The site on this bacterial HAD family hydrolase posed a mixed chemical problem. Aromatic and aliphatic side chains lay among charged residues and glycine- and proline-containing loops, so a binder had to cover nonpolar surface while accommodating nearby charges and exposed backbone.

Target sequence: MVPPPASITFDVDDTLYLERDYARSGFRAAGAWAERALGLGLLAERAWAAFEAGVRGRVFDVALRDCGCTPTPALVQQLVEVYRAHVPDIALLPDAHALLPRLHPRAALACVTDGPLRSQQAKAQALQLARWLSPLVLTAQWGPGFEKPHPRAFALVEEAHGVRAESCVYVADNPAKDFVAPHARGWRTVRLRRAGGLHAARASGADVDHELPDLEGLPGLLGLQLG

Starting minibinder, 83 residues: MFKGKSKKEAVDFLEEQYEEAKEKFKDKSLDEEVGPEERILYYFLKIKSSELYAKEYKNERLIKGLKLYKEYVLEELEKVLKQ

Folding the sequences together gives this model.
């Protein structure tokens, strides 16, 4: 029987909450700005529709055209800035909300997350992650190239928690990049294949030790008795 | 940035772009407003940075794992080239 972990680290997006909820929150913020500044009342709905259709990199261009507004570089840049600076209207998924307080007295808990620094800071604040998770490792703090699959974040967690890699678990969602470094370091790797997750259709690779559809099975998988 | 390039030419181009990519993305990361070609460039930045680390510390398990990630990124490049 594998002993319970001393350290459990979580990704954020599509792990503790759904990344699509952040995107919708941001499009609502950009839409509210566009309504106030330009009288455009449907921008949020059009941006959301484009995002759901798979549009990336041109969401506001598409949404503006769908609203009958010719996109200019300056206008698109303004909407992108509003999106990137917004205060997210997001919440932990119910299973994460229930689980984190119960895990906190049983293991050292941390966060490792990629993404724009400002955005990831805002997510961490909105989800109140610091209440349960320390350190919060936002890989963008080190500049480009240190996001996963780079192992720097995982080495930092081991040092901060004072633990060996073999007693660590990483819980995340993206089978392309998330498990390369922790698996190579000897961590146990747990992939969440959440309904609504952006990467849910992709098959797990050899660096995923376990798959779960959500966090309900995590304590049992890790041999943790939570009261 | 890949107009008219074969897969091999695109890979060769990307291998030459590491230092420029570091500067381009110096204060940035990926989000939904980064387009497909820039995403490929960013993925190659991450591969190169991780490979340099793996070489410096002679980490064979990481080298093996990075090979699989590189295969994924090449699949994504092929999708972009076909657009």
């Amino acid at each position: 029987m594998v002993p319970p972990p001393a350290s459990i680290t979580f990704d954020v997006d599509d792990t503790l909450y759904l990344e699509r909820d952040y995107a919708r929150s941001g499009f609502r913020a950009a839409g509210a700005w566009a309504e106030r500044a330009l009288g455009l009342g449907l921008l949020a709905e059009r941006a959301w529709a484009a995002f759901e259709a798979g549009v990336r990199g041109r969401v506001f261009d598409v949404a503006l055209r769908d609203c009958g507004c010719t996109p200019t570089p300056a206008l698109v840049q303004q909407l992108v800035e509003v999106y990137r600076a917004h205060v997210p209207d997001i919440a932990l998924l119910p299973d994460a909300h229930a689980l984190l307080p119960r895990l906190h007295p049983r293991a050292a808990l941390a966060c490792v997350t990629d993404g724009p620094l400002r955005s990831q800071q805002a997510k961490a604040q909105a989800l109140q992650l610091a209440r349960w998770l320390s350190p919060l490792v936002l890989t963008a703090q080190w500049g480009p190239g240190f996001e996963k699959p780079h192992p720097r974040a995982f080495a930092l967690v081991e040092e901060a928690h004072g633990v060996r890699a073999e007693s660590c678990v990483y819980v995340a969602d993206n089978p392309a990049k998330d498990f390369v470094a922790p698996h190579a370091r000897g961590w146990r790797t747990v992939r969440l294949r959440r309904a609504g997750g952006l990467h849910a259709a992709r098959a797990s690779g050899a660096d995923v030790d376990h798959e779960l559809p959500d966090l309900e099975g995590l304590p049992g998988l890790l041999g943790l008795q939570l009261g | 940035m890949f107009k008219g390039k074969s897969k091999k030419e695109a890979v060769d181009f990307l291998e030459e772009q590491y230092e420029e990519a570091k500067e381009k993305f110096k204060d940035k990361s990926l989000d939904e407003e980064v387009g497909p070609e820039e995403r490929i460039l960013y993925y190659f930045l991450k591969i190169k940075s991780s490979e340099l680390y793996a070489k410096e510390y002679k980490n064979e398990r990481l080298i093996k794992g990075l090979k699989l990630y590189k295969e994924y990124v090449l699949e994504e490049l092929e999708k972009v080239l076909k657009q």

All structures and outcomes were computed rather than measured, so every statement about binding is a prediction from a modelled interface. Each variant was built on, and compared with, the running best, initially the starting design. Residues belong to the binder unless assigned to the target.

## Variant 1

E33F/R39K altered loop residue E33, which lay against target V59, F60 and V80, and helix 2 residue R39, which grazed target R56. The pair was predicted to destabilize the complex. F33 reached target F27 and Y83, but K39 made no lasting contact, and Y42, L45 and K46 each lost an interaction. Those helix 2 losses may have outweighed the aromatic packing.

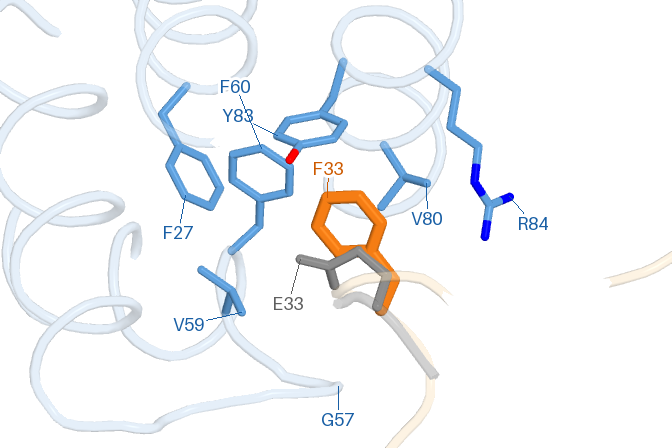
E33F near target F27, F60, V80 and Y83, with the old side chain gray, the new one orange and target residues blue, as in all close-ups. Here and below, any dashes link polar atoms that lie close in one sampled model; a bond that most other predictions lack is treated as absent in the text.

## Variant 2

S29P/R39K combined the same lysine with a change at loop residue S29, which touched target G115 and P116 and hydrogen-bonded to target E147. Destabilization was again predicted. Proline, lacking a hydroxyl, kept only the contact with target P116. Both variants shared R39K, making it a suspect, although neither isolated it.

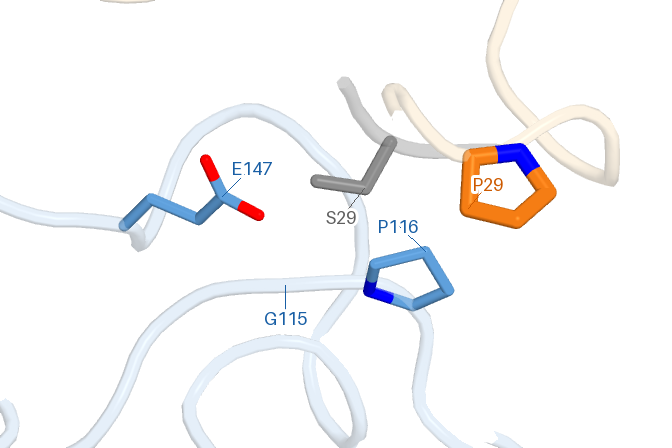
S29P beside target G115, P116 and E147.

## Variant 3

In F25K/R61E, F25 of helix 1 had skimmed target P144, while R61 of helix 3 had hydrogen-bonded to the backbone of target H183 and A184. The variant was predicted to destabilize the complex severely. No reliable binding arrangement emerged, so contacts could not explain the result.

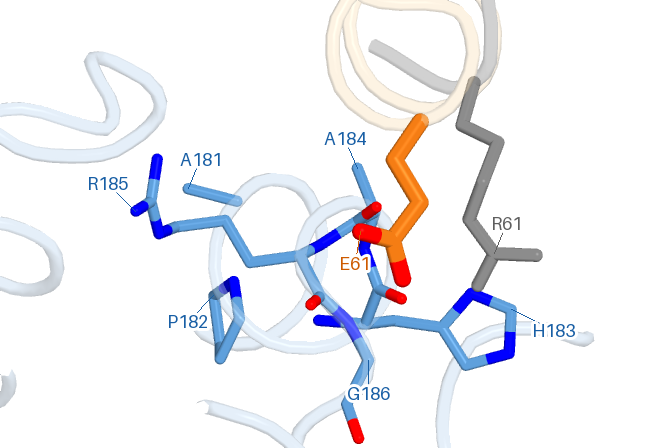
R61E near target H183 and A184, with the variant laid onto the earlier design's pose.

## Variant 4

F25Y/D31F added a hydroxyl to F25 and replaced loop residue D31, the salt-bridge partner of target R84. A large destabilization was predicted, again without a trustworthy placement. Losing the bridge or disturbing helix 1 could each have contributed.

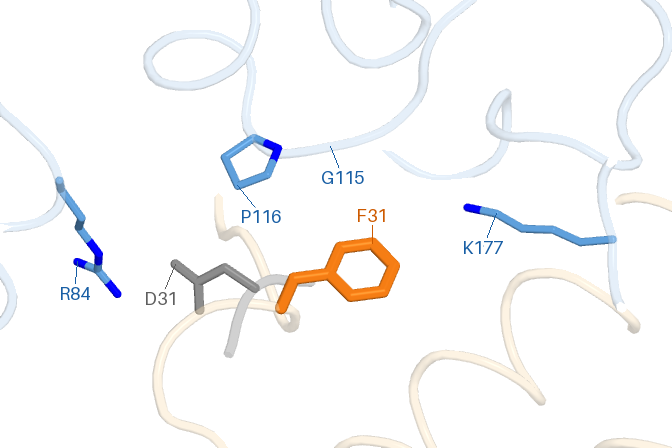
D31F with target R84, G115, P116 and K177.

## Variant 5

S29P/E33F joined two earlier substitutions while retaining R39. S29 had met target G115, P116 and E147, and E33 target V59, F60 and V80. This combination was predicted to stabilize the complex and became the running best.

F33 settled among target F27, F60, V80 and Y83, a nonpolar cluster plausibly better suited to a ring than a carboxylate. P29 made no persistent contact, and D27 replaced D31 in pairing with target R84. Either R39K had been costly earlier, or the loop substitutions worked only together.

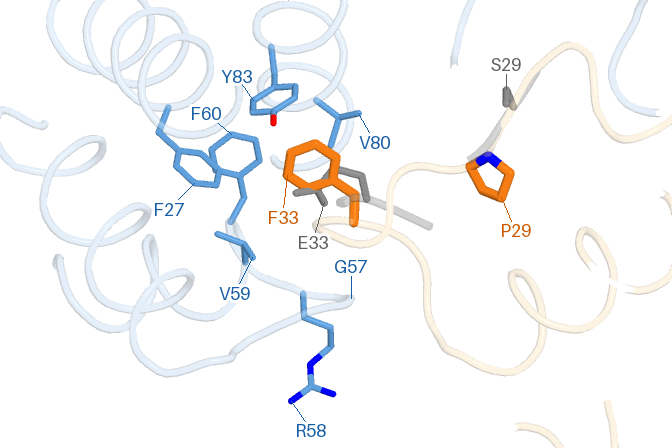
E33F and S29P, with target F27, F60, V80 and Y83.

## Variant 6

E32I/N59D changed two loop residues. E32 had touched target F51 and hydrogen-bonded to target Y83 and the backbone of target G57, R58 and V59; N59 had no regular partner. Further stabilization was predicted, and both substitutions were carried into the new running best.

I32 nestled against target F27, F51, R56 and Y83, keeping the backbone bond to target G57, while D31 regained target R84. Since D59 remained out of contact, replacing a charge with a hydrocarbon among aromatic rings was the likelier cause.

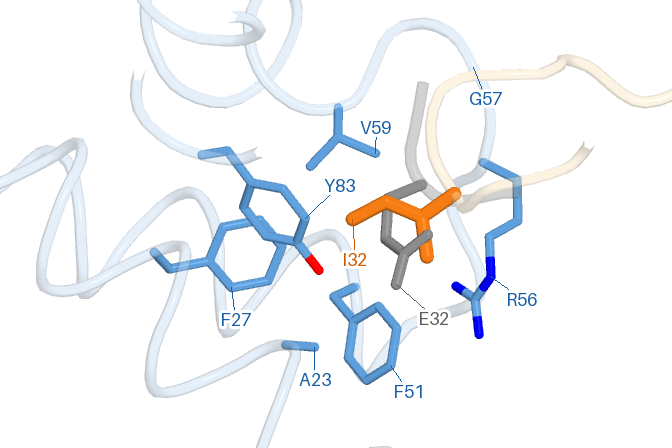
E32I among target F27, F51, R56, G57 and Y83.

## Variant 7

L45F/R61E enlarged L45, which rested on target P144 from helix 2, and reversed the charge of R61, the donor to target H183 and A184. Predicted stability was essentially unchanged, and the running best was retained. F45 extended to target G145, while E61 touched target A184 without the hydrogen bonds. Either those bonds were dispensable or the larger ring compensated.

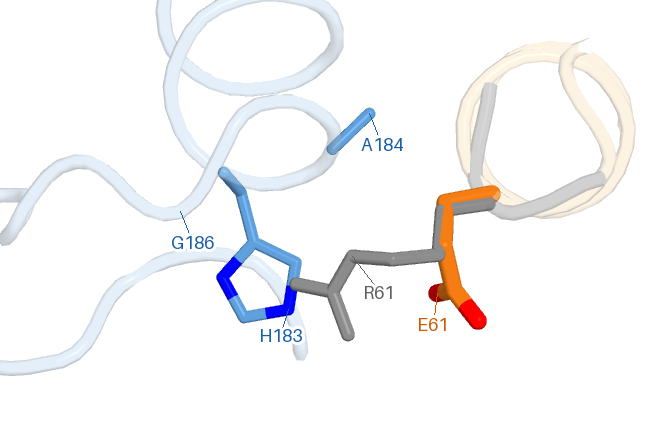
R61E beside target H183, A184 and G186.

## Variant 8

F33E/V34D made two loop positions acidic: F33, then against target F60, V80 and Y83, and V34, at the fringe of target R56 and G57. These substitutions were predicted to destabilize the complex. E33 hydrogen-bonded to the backbone of target R58, V59 and F60, but lost target Y83 and approached the like-charged target D61. D34 stayed peripheral. The new bonds apparently did not repay the lost aromatic packing.

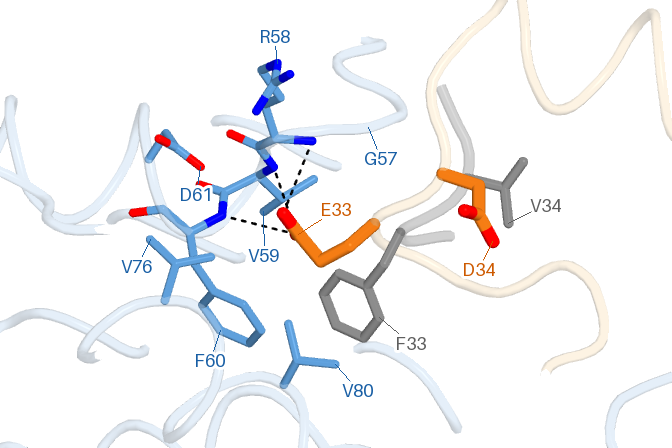
F33E and V34D near target G57, R58, V59, F60, D61 and V80.

## Variant 9

L66K/E75D modified helix 3, where L66 covered target P149 and V180 and E75 had no consistent contact. The prediction was strong destabilization, with no dependable binding geometry. Placing a charge against that nonpolar patch was a plausible, unproven cause.

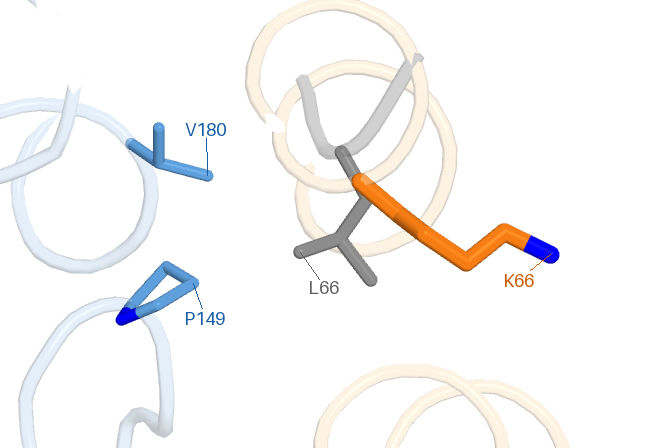
L66K near target P149 and V180, with the variant laid onto the earlier design's pose.

## Variant 10

P29E/F33H replaced P29, now resting on target P116, and F33 in the aromatic cluster. Together they were predicted to destabilize the complex. E29 added contacts with target L117 and A140, and H33 kept phenylalanine's neighbours. The contacts offered little explanation, though the more polar imidazole may have suited the cluster less well.

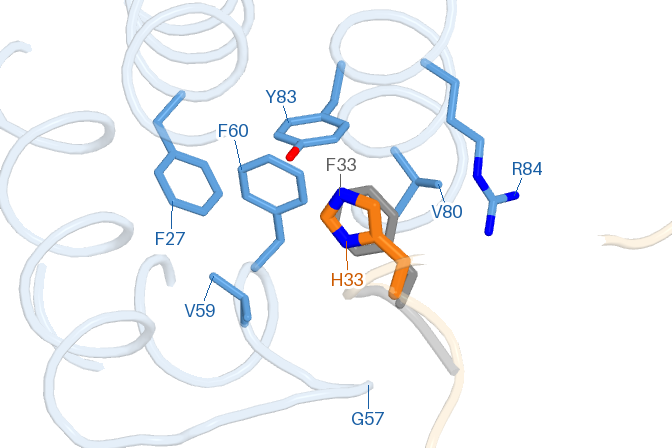
F33H among target F27, F60, V80 and Y83.

## Variant 11

R61S/G65L shortened R61, bonded to target H183 and A184, and enlarged G65, which sat just within reach of target V180. Marked destabilization was predicted. S61 lost contact, while L65 pressed against target V180 and A184. Because R61's hydrogen bonds had been lost without net cost in variant 7, crowding by leucine was a reasonable suspicion.

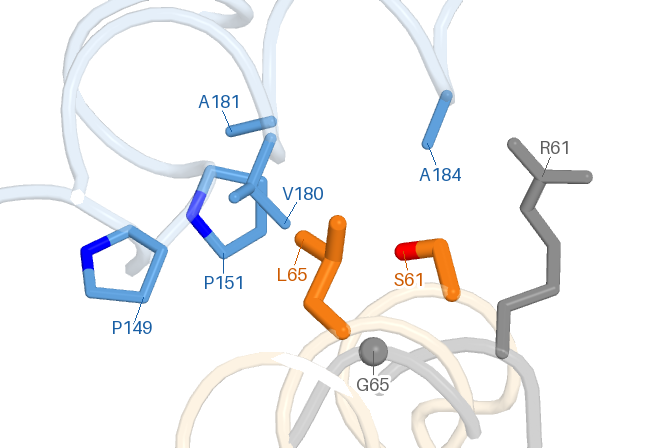
G65L and R61S near target V180 and A184, with the old binder laid onto the new pose.

## Variant 12

P36T/Y72E altered P36 of helix 2, marginally touching target R56, and Y72 of helix 3, which lay against target A176 and R202. The variant was predicted to leave stability about the same and was not adopted. T36 had no steady partner. E72 kept target A176 and formed a salt bridge with target R202, perhaps an even exchange for the ring.

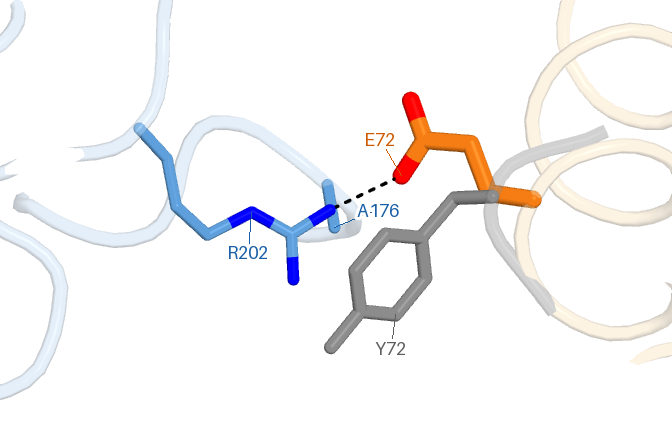
Y72E with target A176 and R202.

## Variant 13

F33S/K46F removed the ring from the aromatic cluster and replaced K46 of helix 2, which had paired with target E147 and hydrogen-bonded to the backbone of target K148. This was predicted to destabilize the complex greatly. S33 touched target V80 and bonded to target R84, while F46 merely lay against target E147, which Y42 also released. Weakening two separate anchors probably explained the size of the loss.

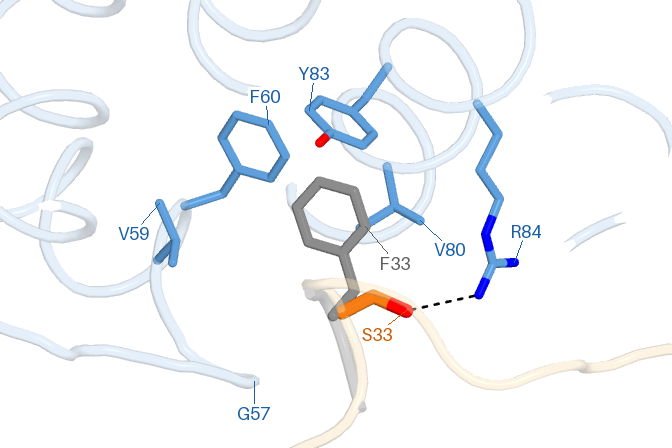
F33S near target F60, V80, Y83 and R84.

## Variant 14

R39V/L45V shortened two helix 2 residues: R39, which lay along target R56 despite their like charges, and L45, on target P144. A pronounced destabilization was predicted. Neither valine held a contact, and Y42 and K46 also lost interactions. Valine's short reach and modest helix propensity may both have mattered.

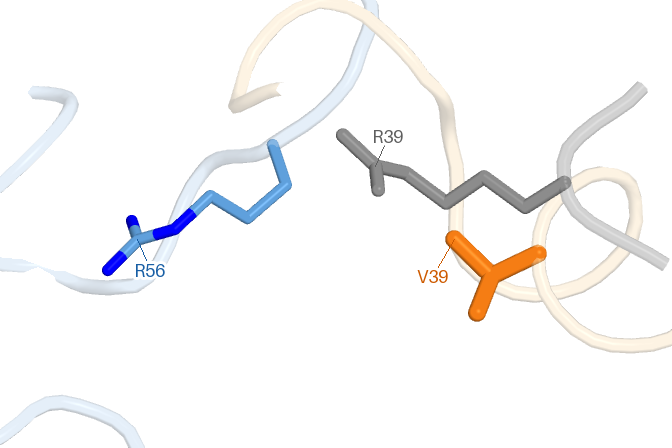
R39V beside target R56.

## Variant 15

S49K/R61L replaced S49 of helix 2, hydrogen-bonded to the backbone of target G145, and R61, bonded to target H183 and A184. The complex was predicted to be strongly destabilized. K49 and L61 still touched target G145 and A184, respectively, but without hydrogen bonds. A long lysine may have fitted poorly where serine approached the backbone closely.

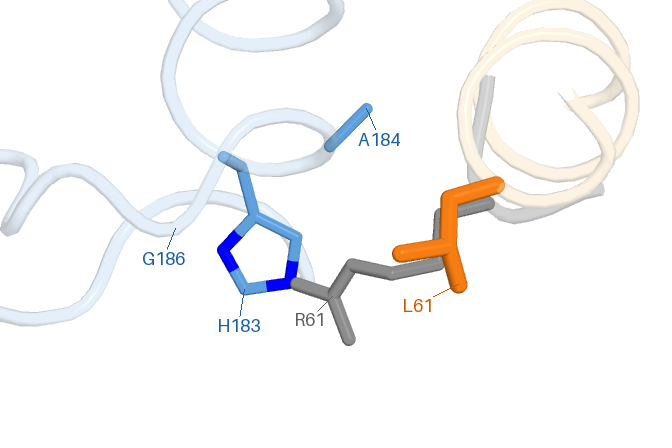
R61L beside target H183, A184 and G186.

## Variant 16

R61D/L66A shortened R61, at target H183 and A184, and L66, over target P149 and V180. Substantial destabilization was predicted. D61 lay against target P151 instead, and A66 lost contact. As in variant 9, uncovering the patch beneath leucine may have been costly, although aspartate could have contributed.

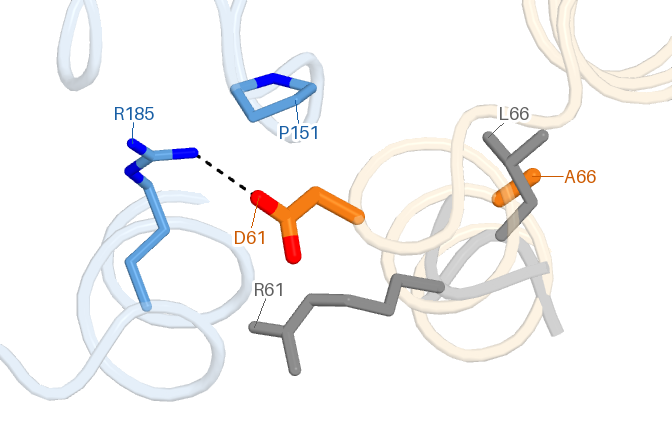
R61D and L66A near target P151 and R185, with the old binder laid onto the new pose.

## Variant 17

L45K/L62Y exchanged the leucines touching target P144 and, from helix 3, target P151 and A184. The exchange was predicted to destabilize the complex. K45 disengaged, Y62 shifted toward target V180 and A181, and S49 lost its hydrogen bond. Reduced nonpolar cover of the two target prolines was a possible reason.

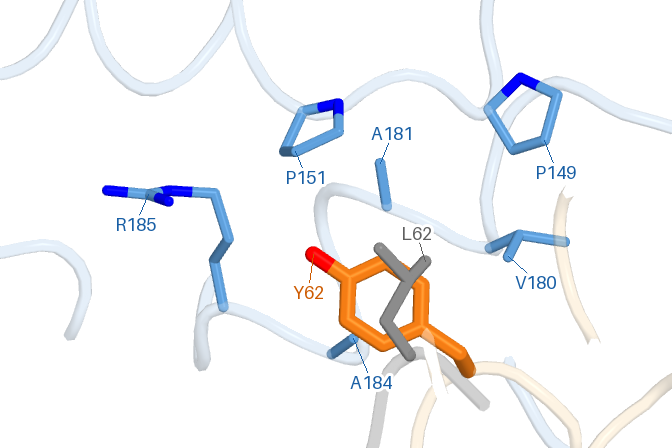
L62Y near target P151, V180, A181 and A184.

## Variant 18

Y42R/Y53H replaced two helix 2 tyrosines. Y42 had touched target P144 and hydrogen-bonded to target E147, while Y53 lay on target H150 and P151. This pair was predicted to destabilize the complex. H53 kept both neighbours, but R42 found no stable partner despite the nearby carboxylate, pointing to position 42 as the likelier cause.

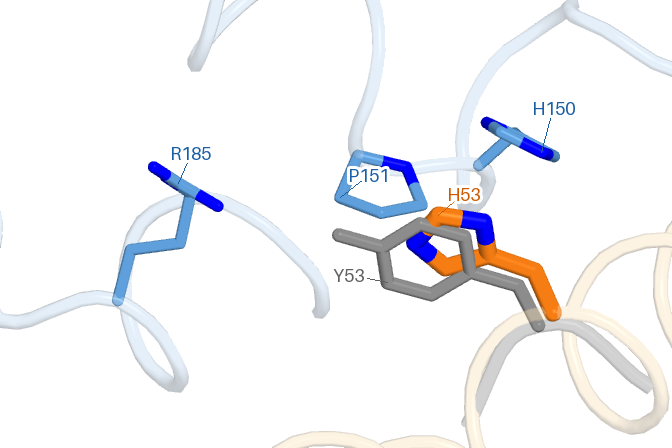
Y53H with target H150, P151 and R185.

## What the predictions favored

The overall best was variant 6, carrying S29P/E32I/E33F/N59D. Its interface was modelled with confidence, and it was predicted to form a far more stable complex than the starting design.

Final sequence: MFKGKSKKEAVDFLEEQYEEAKEKFKDKPLDIFVGPEERILYYFLKIKSSELYAKEYKDERLIKGLKLYKEYVLEELEKVLKQ

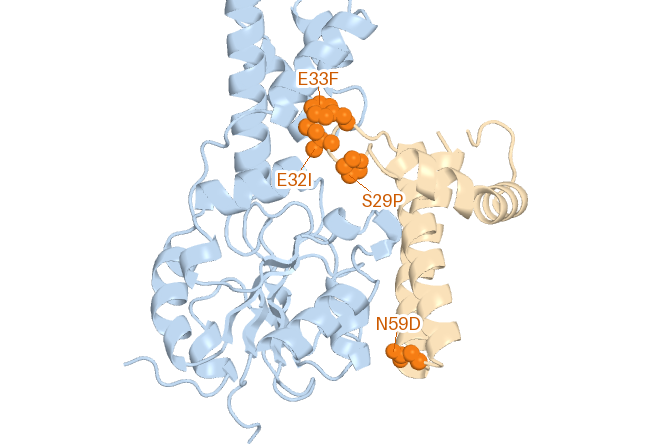
The final complex, with the target pale blue, the binder pale orange and side chains differing from the start as orange spheres.

The predictions favored hydrophobic loop residues, I32 and F33, against the target's F27, F51, F60, V80 and Y83, with D31 pairing with target R84. Along helix 2 they favored retaining R39, Y42 and K46 for target E147, a sizeable nonpolar residue at 45 over target P144, and a small hydrogen-bonding S49 at target G145. On helix 3, they favored leucines at 62 and 66 over target P149, P151, V180 and A184, with glycine at 65.

Glutamate appeared tolerable at 61 and 72 in the pairings tested. The predictions disfavored variants with polar residues at 33, lysine or truncation at 45 and 66, or added bulk at 49 and 65. Because every variant carried two substitutions, these single-position preferences remained inferences.